Reading an antibody interface with an ArsR/SmtB regulator

The target is a metalloregulator of the ArsR/SmtB transcription factor family from an unclassified Microbacterium, and the sequence may cover just one domain.

Target sequence: MTTGMAEVFRALAHEDRLAMLEHLRGARRGQAGVLELAEASDISRFAASHHLGVLRTAGLIVMSKQSHRHLHRVDGTALRAIEDWAYRFDPQENAAHTA

The binder is an antibody Fv, and it starts as: VH: EVQLVQSGAEVKKPGASVKVSCKASGYTFTRHSIYWVRQAPGQGLEWIGEIDSADGNTNFNEKFKSRATLTVDTSTSTAYLELSSLRSEDTAVYYCARIGKESYWGQGTLVTVSS VL: DIQMTQSPSSLSASVGDRVTITCKASQNVDTILAWFQQKPGKAPKGLIRSASKLYSGVPSRFSGSGSGTDFTLTISSLQPEDFATYYCQQSDSLPATFGQGTKVEIK

Folding the sequences together gives this model.
């Protein structure tokens, strides 16, 4: 289920989706439901649900069911792919390899 | 300033329908949903449902789903509740609200159903 | 549907008293619990969201606590303007449901 890097960047290019990811980073046990995430971005649960779908399709979050709740958590796999890609352009990394 | 302004009081007979409006101002209408809540005289609050102001998707309390219709008109930033097949127990004050990180309520609309 | 039960149904207290209202959910609602204040003839007003976070403009004498099934609203020093009915509401599971209300009367 590898999502293309352009899709990941498109999913990240929205302030509401960035706010949801930041909230999940600080959330208790690293997870939250749609209403908590809607609140973090100051939007409706309908808009939040749409954004969560975009993030899930891009592989940036995973959803699990706990009782009646759909809980969302950051999936670092897609983020590590971006980090690895960006790191290849880092002069500090090239210097460290030759040192 | 955020405001939700509702239509005026209504008197209806059993079996009729009523349509209550809720005009929103002071915020981006399509970023938020509108909740509908009612309160019968001397009673508590009862959630009817909610509607997405962007595309009209809804969630209903199952109790009302067969008789209630929620709509929005984004060009006028107005939400509507229509309740059909009215009964005397539908006599209540009907509120619209935008609830989330902030809480804003309309002034309420009294609907009286009597023969 | 998740049933919300408030205690007490009513109370009388003096200005300056500490008032505590409890709300019990029939199922775990995590922290997705709000408190509302309603004065006679007026629309409800949001006090607390997410169990413990005050809405903007709400006096600091109001506080909320709890998670799961047991929640508390506290007024640390009751004021004359706090005469009202208070409702808890869960929105973790649809339909959103309110408690039956707690009427607070000033002696």
């Amino acid at each position: 289920m590898t999502t293309g890097m352009a899709e990941v960047f498109r999913a990240l290019a929205h302030e509401d989706r960035l706010a949801m990811l930041e909230h999940l980073r600080g959330a208790r046990r690293g997870q939250a439901g749609v209403l908590e995430l809607a609140e973090a971005s100051d939007i409706s649960r309908f808009a939040a649900s749409h954004h969560l779908g975009v993030l899930r399709t891009a592989g940036l979050i995973v959803m699990s069911k706990q009782s009646h709740r759909h809980l969302h958590r950051v999936d670092g796999t897609a983020l590590r792919a971006i980090e690895d890609w960006a790191y290849r352009f880092d002069p500090q990394e090239n210097a460290a390899h030759t040192a | 300033e955020v405001q939700l302004v509702q239509s005026g009081a209504e008197v209806k007979k059993p079996g009729a329908s009523v349509k209550v409006s809720c005009k929103a101002s002071g915020y981006t209408f399509t970023r938020h949903s509108i909740y509908w809540v009612r309160q019968a005289p001397g009673q508590g609050l009862e959630w009817i449902g909610e509607i997405d102001s962007a595309d009209g998707n809804t969630n209903f309390n199952e109790k009302f789903k067969s008789r209630a219709t929620l709509t929005v008109d984004t060009s006028t930033s107005t939400a509507y509740l229509e309740l059909s097949s009215l009964r005397s127990e539908d006599t209540a004050v009907y509120y619209c609200a935008r609830i989330g990180k902030e809480s804003y309520w309309g002034q309420g609309t009294l609907v009286t159903v009597s023969s | 549907d998740i049933q919300m039960t408030q205690s007490p149904s009513s109370l009388s207290a003096s200005v300056g008293d500490r008032v505590t209202i409890t709300c019990k959910a029939s199922q775990n609602v995590d922290t997705i619990l709000a408190w509302f204040q309603q004065k006679p003839g007026k629309a409800p007003k949001g006090l607390i969201r997410s169990a413990s976070k005050l809405y903007s403009g709400v006096p600091s004498r109001f506080s909320g606590s709890g998670s799961g099934t047991d929640f508390t609203l506290t007024i640390s020093s009751l004021q004359p303007e706090d005469f009202a009915t208070y409702y808890c509401q869960q929105s973790d599971s649809l339909p959103a449901t309110f408690g039956q209300g707690t009427k607070v009367e000033i002696k």

The site comprises the target's helical residues D16, L35, E36, E39, S41, R45, F46, A47 and H50, loop residues D42, I43, S44 and H68, and strand residue R69. Binder residues always carry VH or VL, while unprefixed residues are the target's. Numbering is sequential along each chain, with no antibody scheme applied.

All structures and binding outcomes here are computed, and none has been measured. Each variant is built on the running best, initially the starting design, and compared with it.

Problem. VH E50, in CDR-H2, lies against the target's R45 and F46 and forms a salt bridge with R45, while VH R98, in CDR-H3, grazes D42. Does VH E50Q + VH R98Y reduce the binder's hold?

Solution. Yes, the predicted hold is greatly reduced, and no reliable pose emerges. Glutamine lacks the charge that pairs with R45, which may contribute, but the two substitutions cannot be separated here.

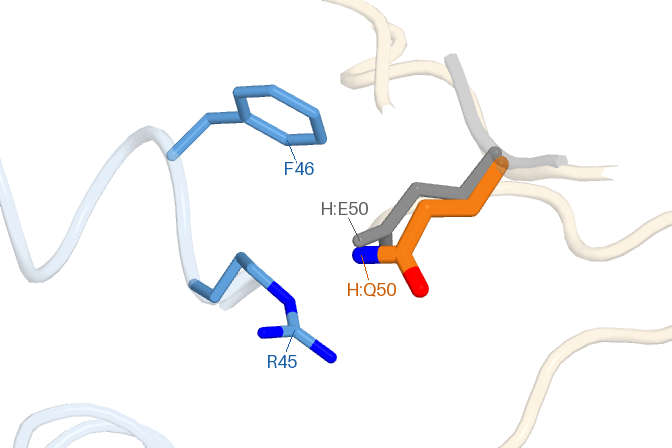
VH E50Q near the target's R45 and F46, with the variant laid onto the earlier pose; old side chains are gray, new ones orange and target residues blue. Throughout, dashed lines are the polar contacts of just the one model drawn; the text follows the consensus of the predictions, so the two can differ.

Problem. In CDR-H2, VH D55 has no lasting target contact and VH N57 rests against F46. Is VH D55K + VH N57E a downgrade from the running best?

Solution. No, it is a predicted upgrade and becomes the running best. VH K55 still makes no regular contact and VH E57 still meets F46, so the contacts do not explain the gain.

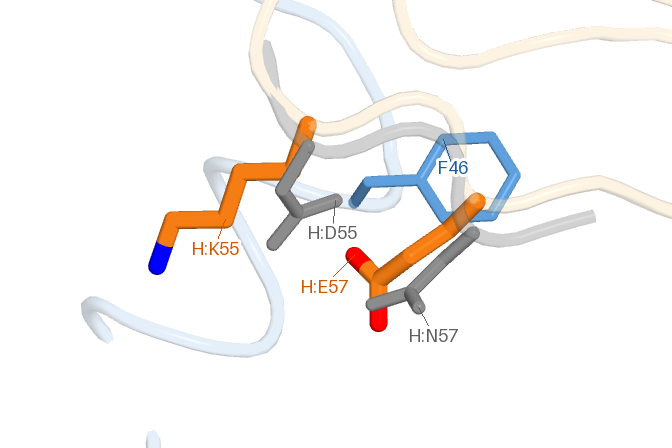
VH N57E and VH D55K with the target's F46.

Problem. In CDR-H3, VH R98 brushes D42 and VH G100 brushes E39. What is the verdict on VH R98Y + VH G100A: tighter, looser or the same?

Solution. Looser, by prediction. VH Y98 still only brushes D42, VH A100 lightly touches E39 and D42, and VH H32 gains contact with I43. Losing a positive charge near acidic residues, or glycine's flexibility, could account for the decline.

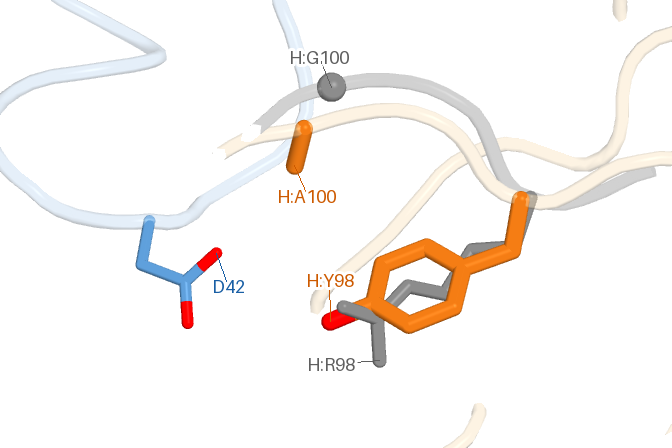
VH G100A and VH R98Y with the target's D42.

Problem. VH R31, in CDR-H1, forms a salt bridge with D16, hydrogen bonds to the backbone of S41 and D42, and lies against I43; its own backbone bonds to that of S44. VL D30, in CDR-L1, rests on R69. If the budget covers only improvements, does VH R31S + VL D30F qualify?

Solution. It does not; predicted binding falls sharply, with no dependable pose. Serine has neither arginine's reach nor its charge, and phenylalanine removes a negative charge beside R69. Either loss could matter.

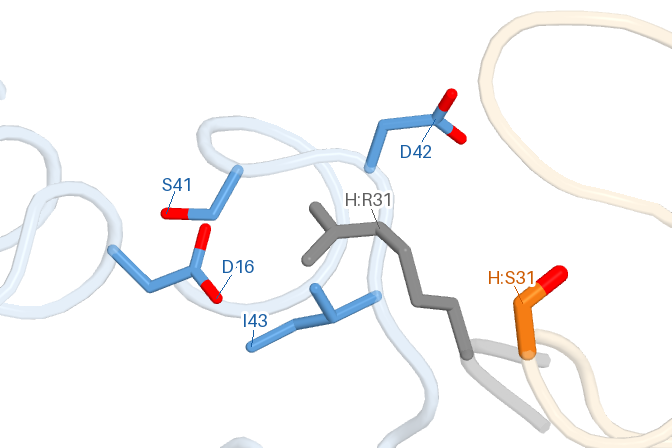
VH R31S with the target's D16, S41, D42 and I43.

Problem. VH R31 has those same contacts, and VL D92, in CDR-L3, touches and hydrogen bonds to H68 and forms a salt bridge with R69. Does VH R31K + VL D92F weaken the hold?

Solution. Yes, the modelled hold is much weaker. VH K31 keeps D16, I43 and S44 but loses the bonds to S41 and D42, probably because lysine cannot donate hydrogen bonds as widely as arginine. VL F92 merely lies against R69, and VL N28 loses its bonds to that residue. New links from VL D30 to R69 and from the VH K101 backbone to D42 evidently do not compensate.

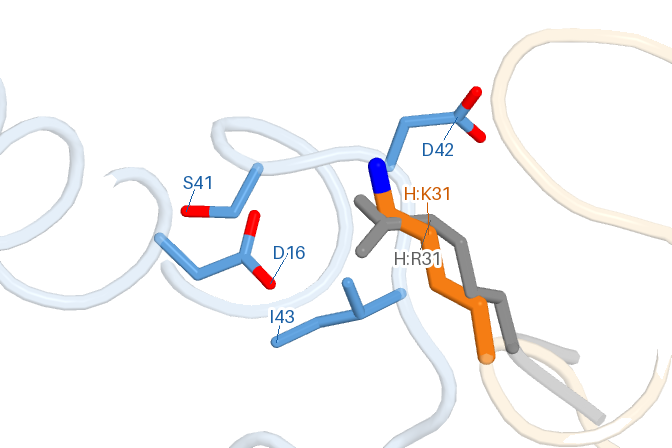
VH R31K with the target's D16, S41, D42 and I43.

Problem. VH N59, in CDR-H2, sits against F46. Should VH N59Q count as a downgrade?

Solution. No, it is essentially a lateral move in the prediction, and the running best stands. VH Q59 also meets F46, so a slightly longer amide seems to do the same job.

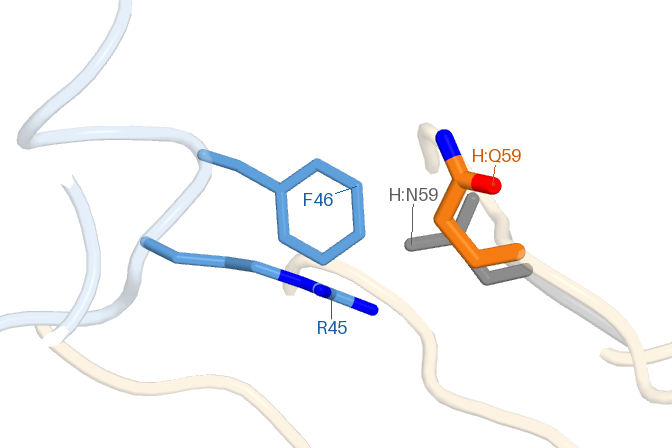
VH N59Q with the target's R45 and F46.

Problem. VH N59 contacts F46, and VL I32, in CDR-L1, only skims L35. Is VH N59K + VL I32G tighter, looser or the same?

Solution. Tighter, as computed, and both substitutions are carried forward. VH K59 stays on F46 and VL G32 still skims L35. Elsewhere, VH D52 gains a hydrogen bond to S44, and VL Q27 and the VL N28 backbone gain bonds to H68, while the bonds from VL N28 to R69 and VL D92 to H68 disappear. The binder may be settling differently, though neither substitution can claim sole credit.

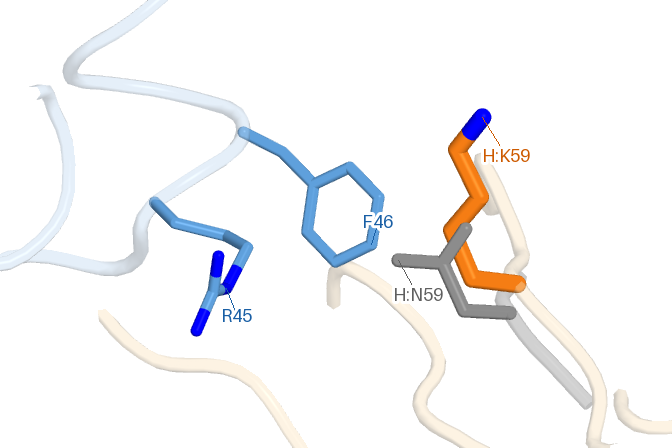
VH N59K with the target's R45 and F46.

Problem. VH R31 engages D16 and the backbone of S41, D42 and S44, and VH K59 lies on F46. Does VH R31K + VH K59N earn a place on an improvements-only budget?

Solution. It does not; expected binding drops steeply. VH K31 touches I43 and keeps the backbone bond to S44, but loses D16, S41 and D42. VH N59 still meets F46, and VH D52 loses its bond to S44. Since earlier running bests carried VH N59, the missing arginine is the likelier cause, although it is not isolated.

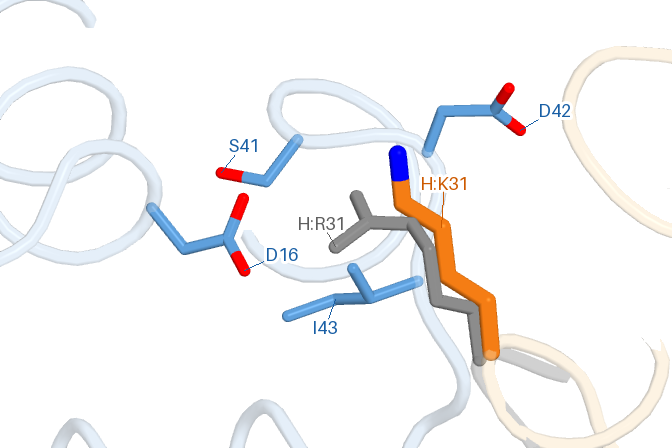
VH R31K beside the target's D16, S41, D42 and I43.

Problem. VL G32 makes only glancing contact with L35. Does VL G32A reduce the hold?

Solution. Yes, the predicted hold is reduced. VL A32 has no consistent target contact, and hydrogen bonds vanish from VH D52 to S44, VL Q27 to H68 and the VL S91 backbone to R45. VH E50 gains packing against R45, and VL D92 a bond to H68. One methyl group causes all this, suggesting that glycine's small size or backbone freedom helps seat the binder.

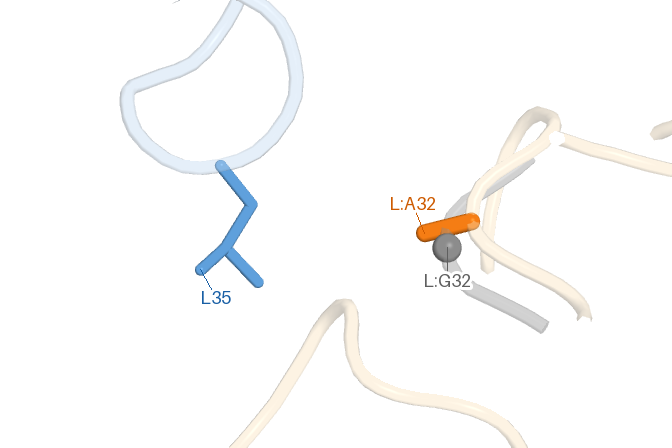
VL G32A with the target's L35.

Problem. VH S33, in CDR-H1, lies against F46, and the backbone of VL S91, in CDR-L3, hydrogen bonds to R45. Is VH S33F + VL S91D a downgrade?

Solution. Yes, a large predicted downgrade, without a trustworthy pose. The new ring may crowd F46, or the aspartate may be poorly accommodated despite the nearby positive charge of R45.

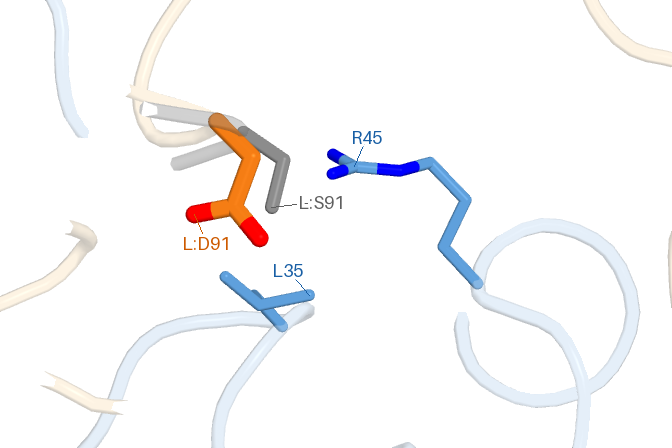
VL S91D with the target's L35 and R45, the variant laid onto the earlier pose.

Problem. VH D52, in CDR-H2, hydrogen bonds to S44 and contacts F46. What is the verdict on VH D52P: tighter, looser or the same?

Solution. Much looser, in the model. VH P52 touches F46 but cannot make the S44 bond. VH S33 and VH E50 both lose F46, and VH E50 also loses its R45 salt bridge, although VL D92 gains a bond to H68. Proline probably both removes a useful polar group and distorts the loop around F46.

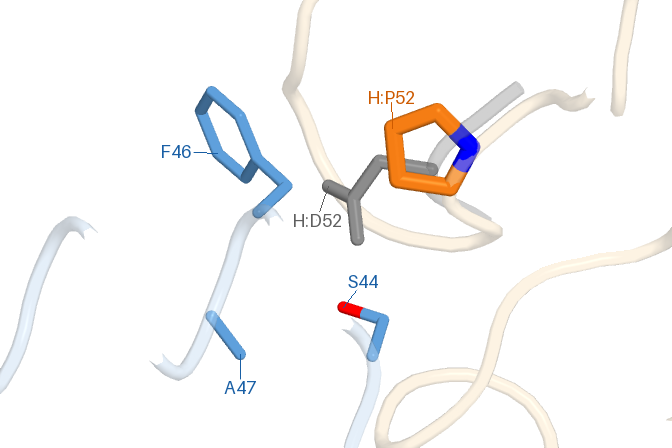
VH D52P with the target's S44, F46 and A47.

Problem. VL N28, in CDR-L1, hydrogen bonds to H68 through its backbone. With funds only for improvements, does VL N28T qualify?

Solution. It does not; predicted binding is flat. VL T28 keeps the bond, and VL I2 gains contact with H68. A backbone interaction plausibly tolerates this change of side chain.

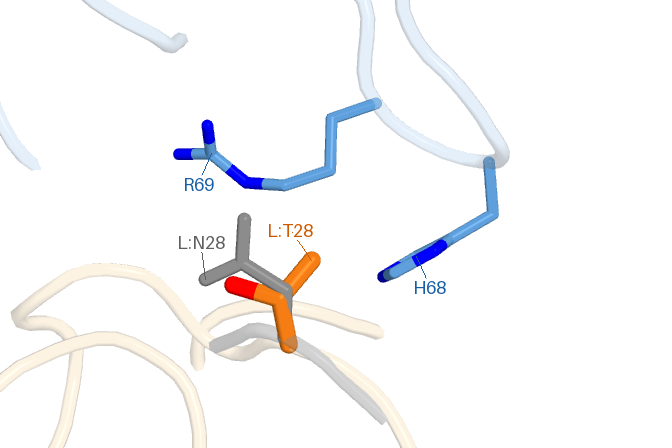
VL N28T with the target's H68 and R69.

Problem. VH S33 and VH D52 both touch F46, and VH D52 also bonds to S44. Does VH S33G + VH D52P loosen the hold?

Solution. Yes, the computed hold is far looser, and no convincing pose is found. The proline is already damaging alone, and glycine at VH 33 does not rescue it.

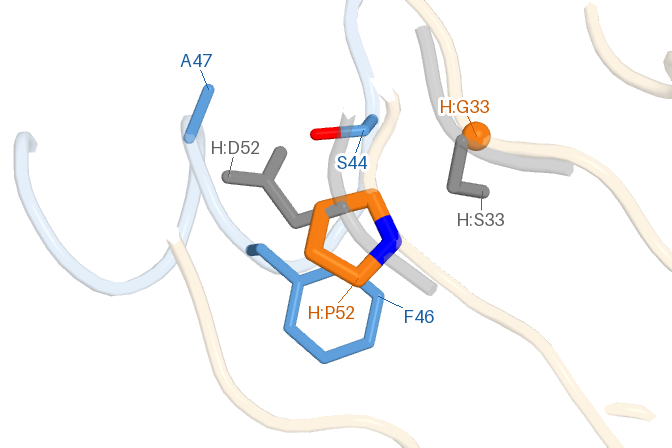
VH D52P and VH S33G with the target's S44, F46 and A47.

Problem. VH Y35, in CDR-H1, has no persistent contact with the target. Should VH Y35S count as a downgrade?

Solution. No, it is a predicted upgrade and becomes the running best. VH S35 also stays clear of the target. The VL D92 backbone gains a hydrogen bond to R45, while the VH E50 salt bridge with R45 and a bond from VL S93 to H68 are lost. The effect looks indirect, perhaps because removing the ring lets neighbouring loops adjust. That salt bridge is evidently dispensable here.

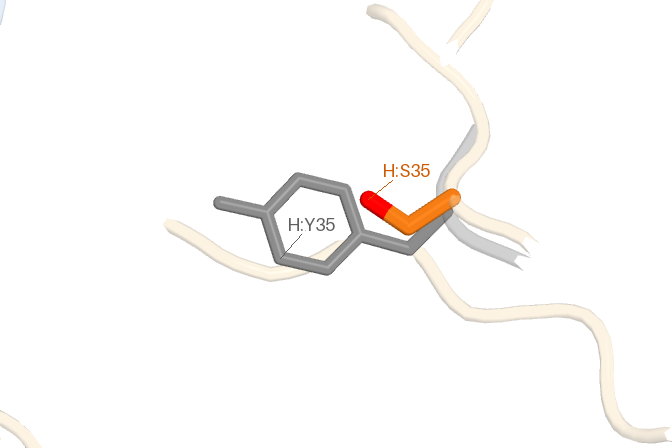
VH Y35S, with no target residue close enough to be drawn.

Problem. VH D52 bonds to S44 and touches F46, while VL G32 grazes L35. Is VH D52L + VL G32L tighter, looser or the same?

Solution. Far looser, by prediction, even though VH L52 reaches F46, A47 and H50, and VL L32 reaches L35 and R45. VH S33 and VH E50 now bond to S44, and the VH K101 backbone to D42. However, VH R31 loses its bonds to D42 and S44, and VH H32 loses D42. The leucines seem to shift the binder, trading well-placed polar contacts for extra packing.

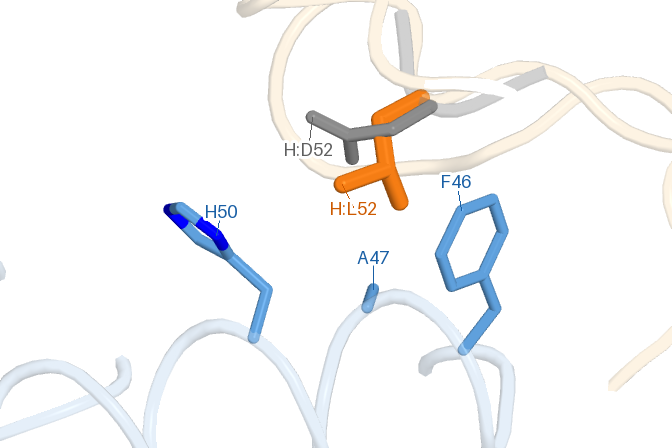
VH D52L with the target's F46, A47 and H50, the old binder laid onto the new pose.

Problem. In CDR-L3, VL D92 lies against R69, forms a salt bridge with it and bonds to R45 through its backbone, while VL L94 rests on R45. Does VL D92Q + VL L94M qualify for an improvements-only budget?

Solution. It does not; modelled binding goes down. VL Q92 only brushes L35 and R45, while VL M94 keeps the R45 contact. VH D52 loses its S44 bond, and VL D30 no longer sits near the like-charged E36. Losing the R69 salt bridge is a plausible cause, though the methionine may share responsibility.

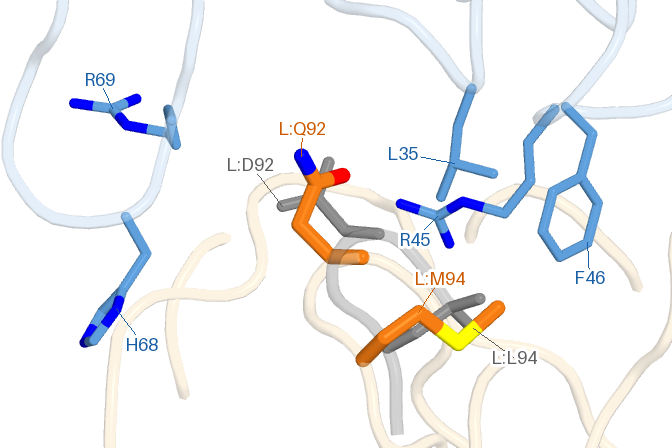
VL D92Q and VL L94M with the target's L35, R45, F46, H68 and R69.

The best design overall carries VH Y35S + VH D55K + VH N57E + VH N59K + VL I32G. It is predicted to bind far better than the start, and its interface is modelled with confidence.

Final sequence: VH: EVQLVQSGAEVKKPGASVKVSCKASGYTFTRHSISWVRQAPGQGLEWIGEIDSAKGETKFNEKFKSRATLTVDTSTSTAYLELSSLRSEDTAVYYCARIGKESYWGQGTLVTVSS VL: DIQMTQSPSSLSASVGDRVTITCKASQNVDTGLAWFQQKPGKAPKGLIRSASKLYSGVPSRFSGSGSGTDFTLTISSLQPEDFATYYCQQSDSLPATFGQGTKVEIK

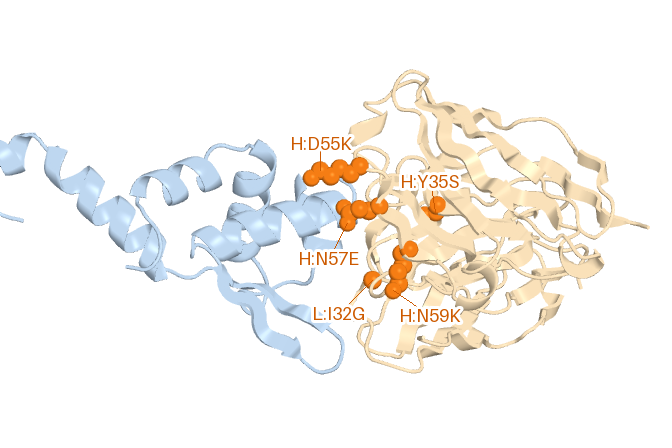
The final complex, with the target pale blue, the binder pale orange and side chains that differ from the start as orange spheres.

Against this target, the predictions favor arginine at VH 31, reaching both D16 and the backbone of S41 and D42, although that position is only ever changed alongside another. They favor surrounding F46 with small or polar side chains: VH S33, VH E50, VH E57, VH K59 and VH D52, which also bonds to S44. The best design complements the target's charges, with VL D30 and VL D92 at R69, VL R49 at E39 and VH K101 against D42. Backbone bonds hold R45 and H68, and VL 28 accepts threonine as well as asparagine.

The predictions also favor little bulk at two places, with glycine at VL 32 and serine at VH 35. They argue against proline at VH 52 and even alanine at VL 32. Less certainly, because the evidence comes from paired substitutions, they discourage shortening VH R31, neutralizing VH E50 or VL D92, and adding large hydrophobic groups around F46.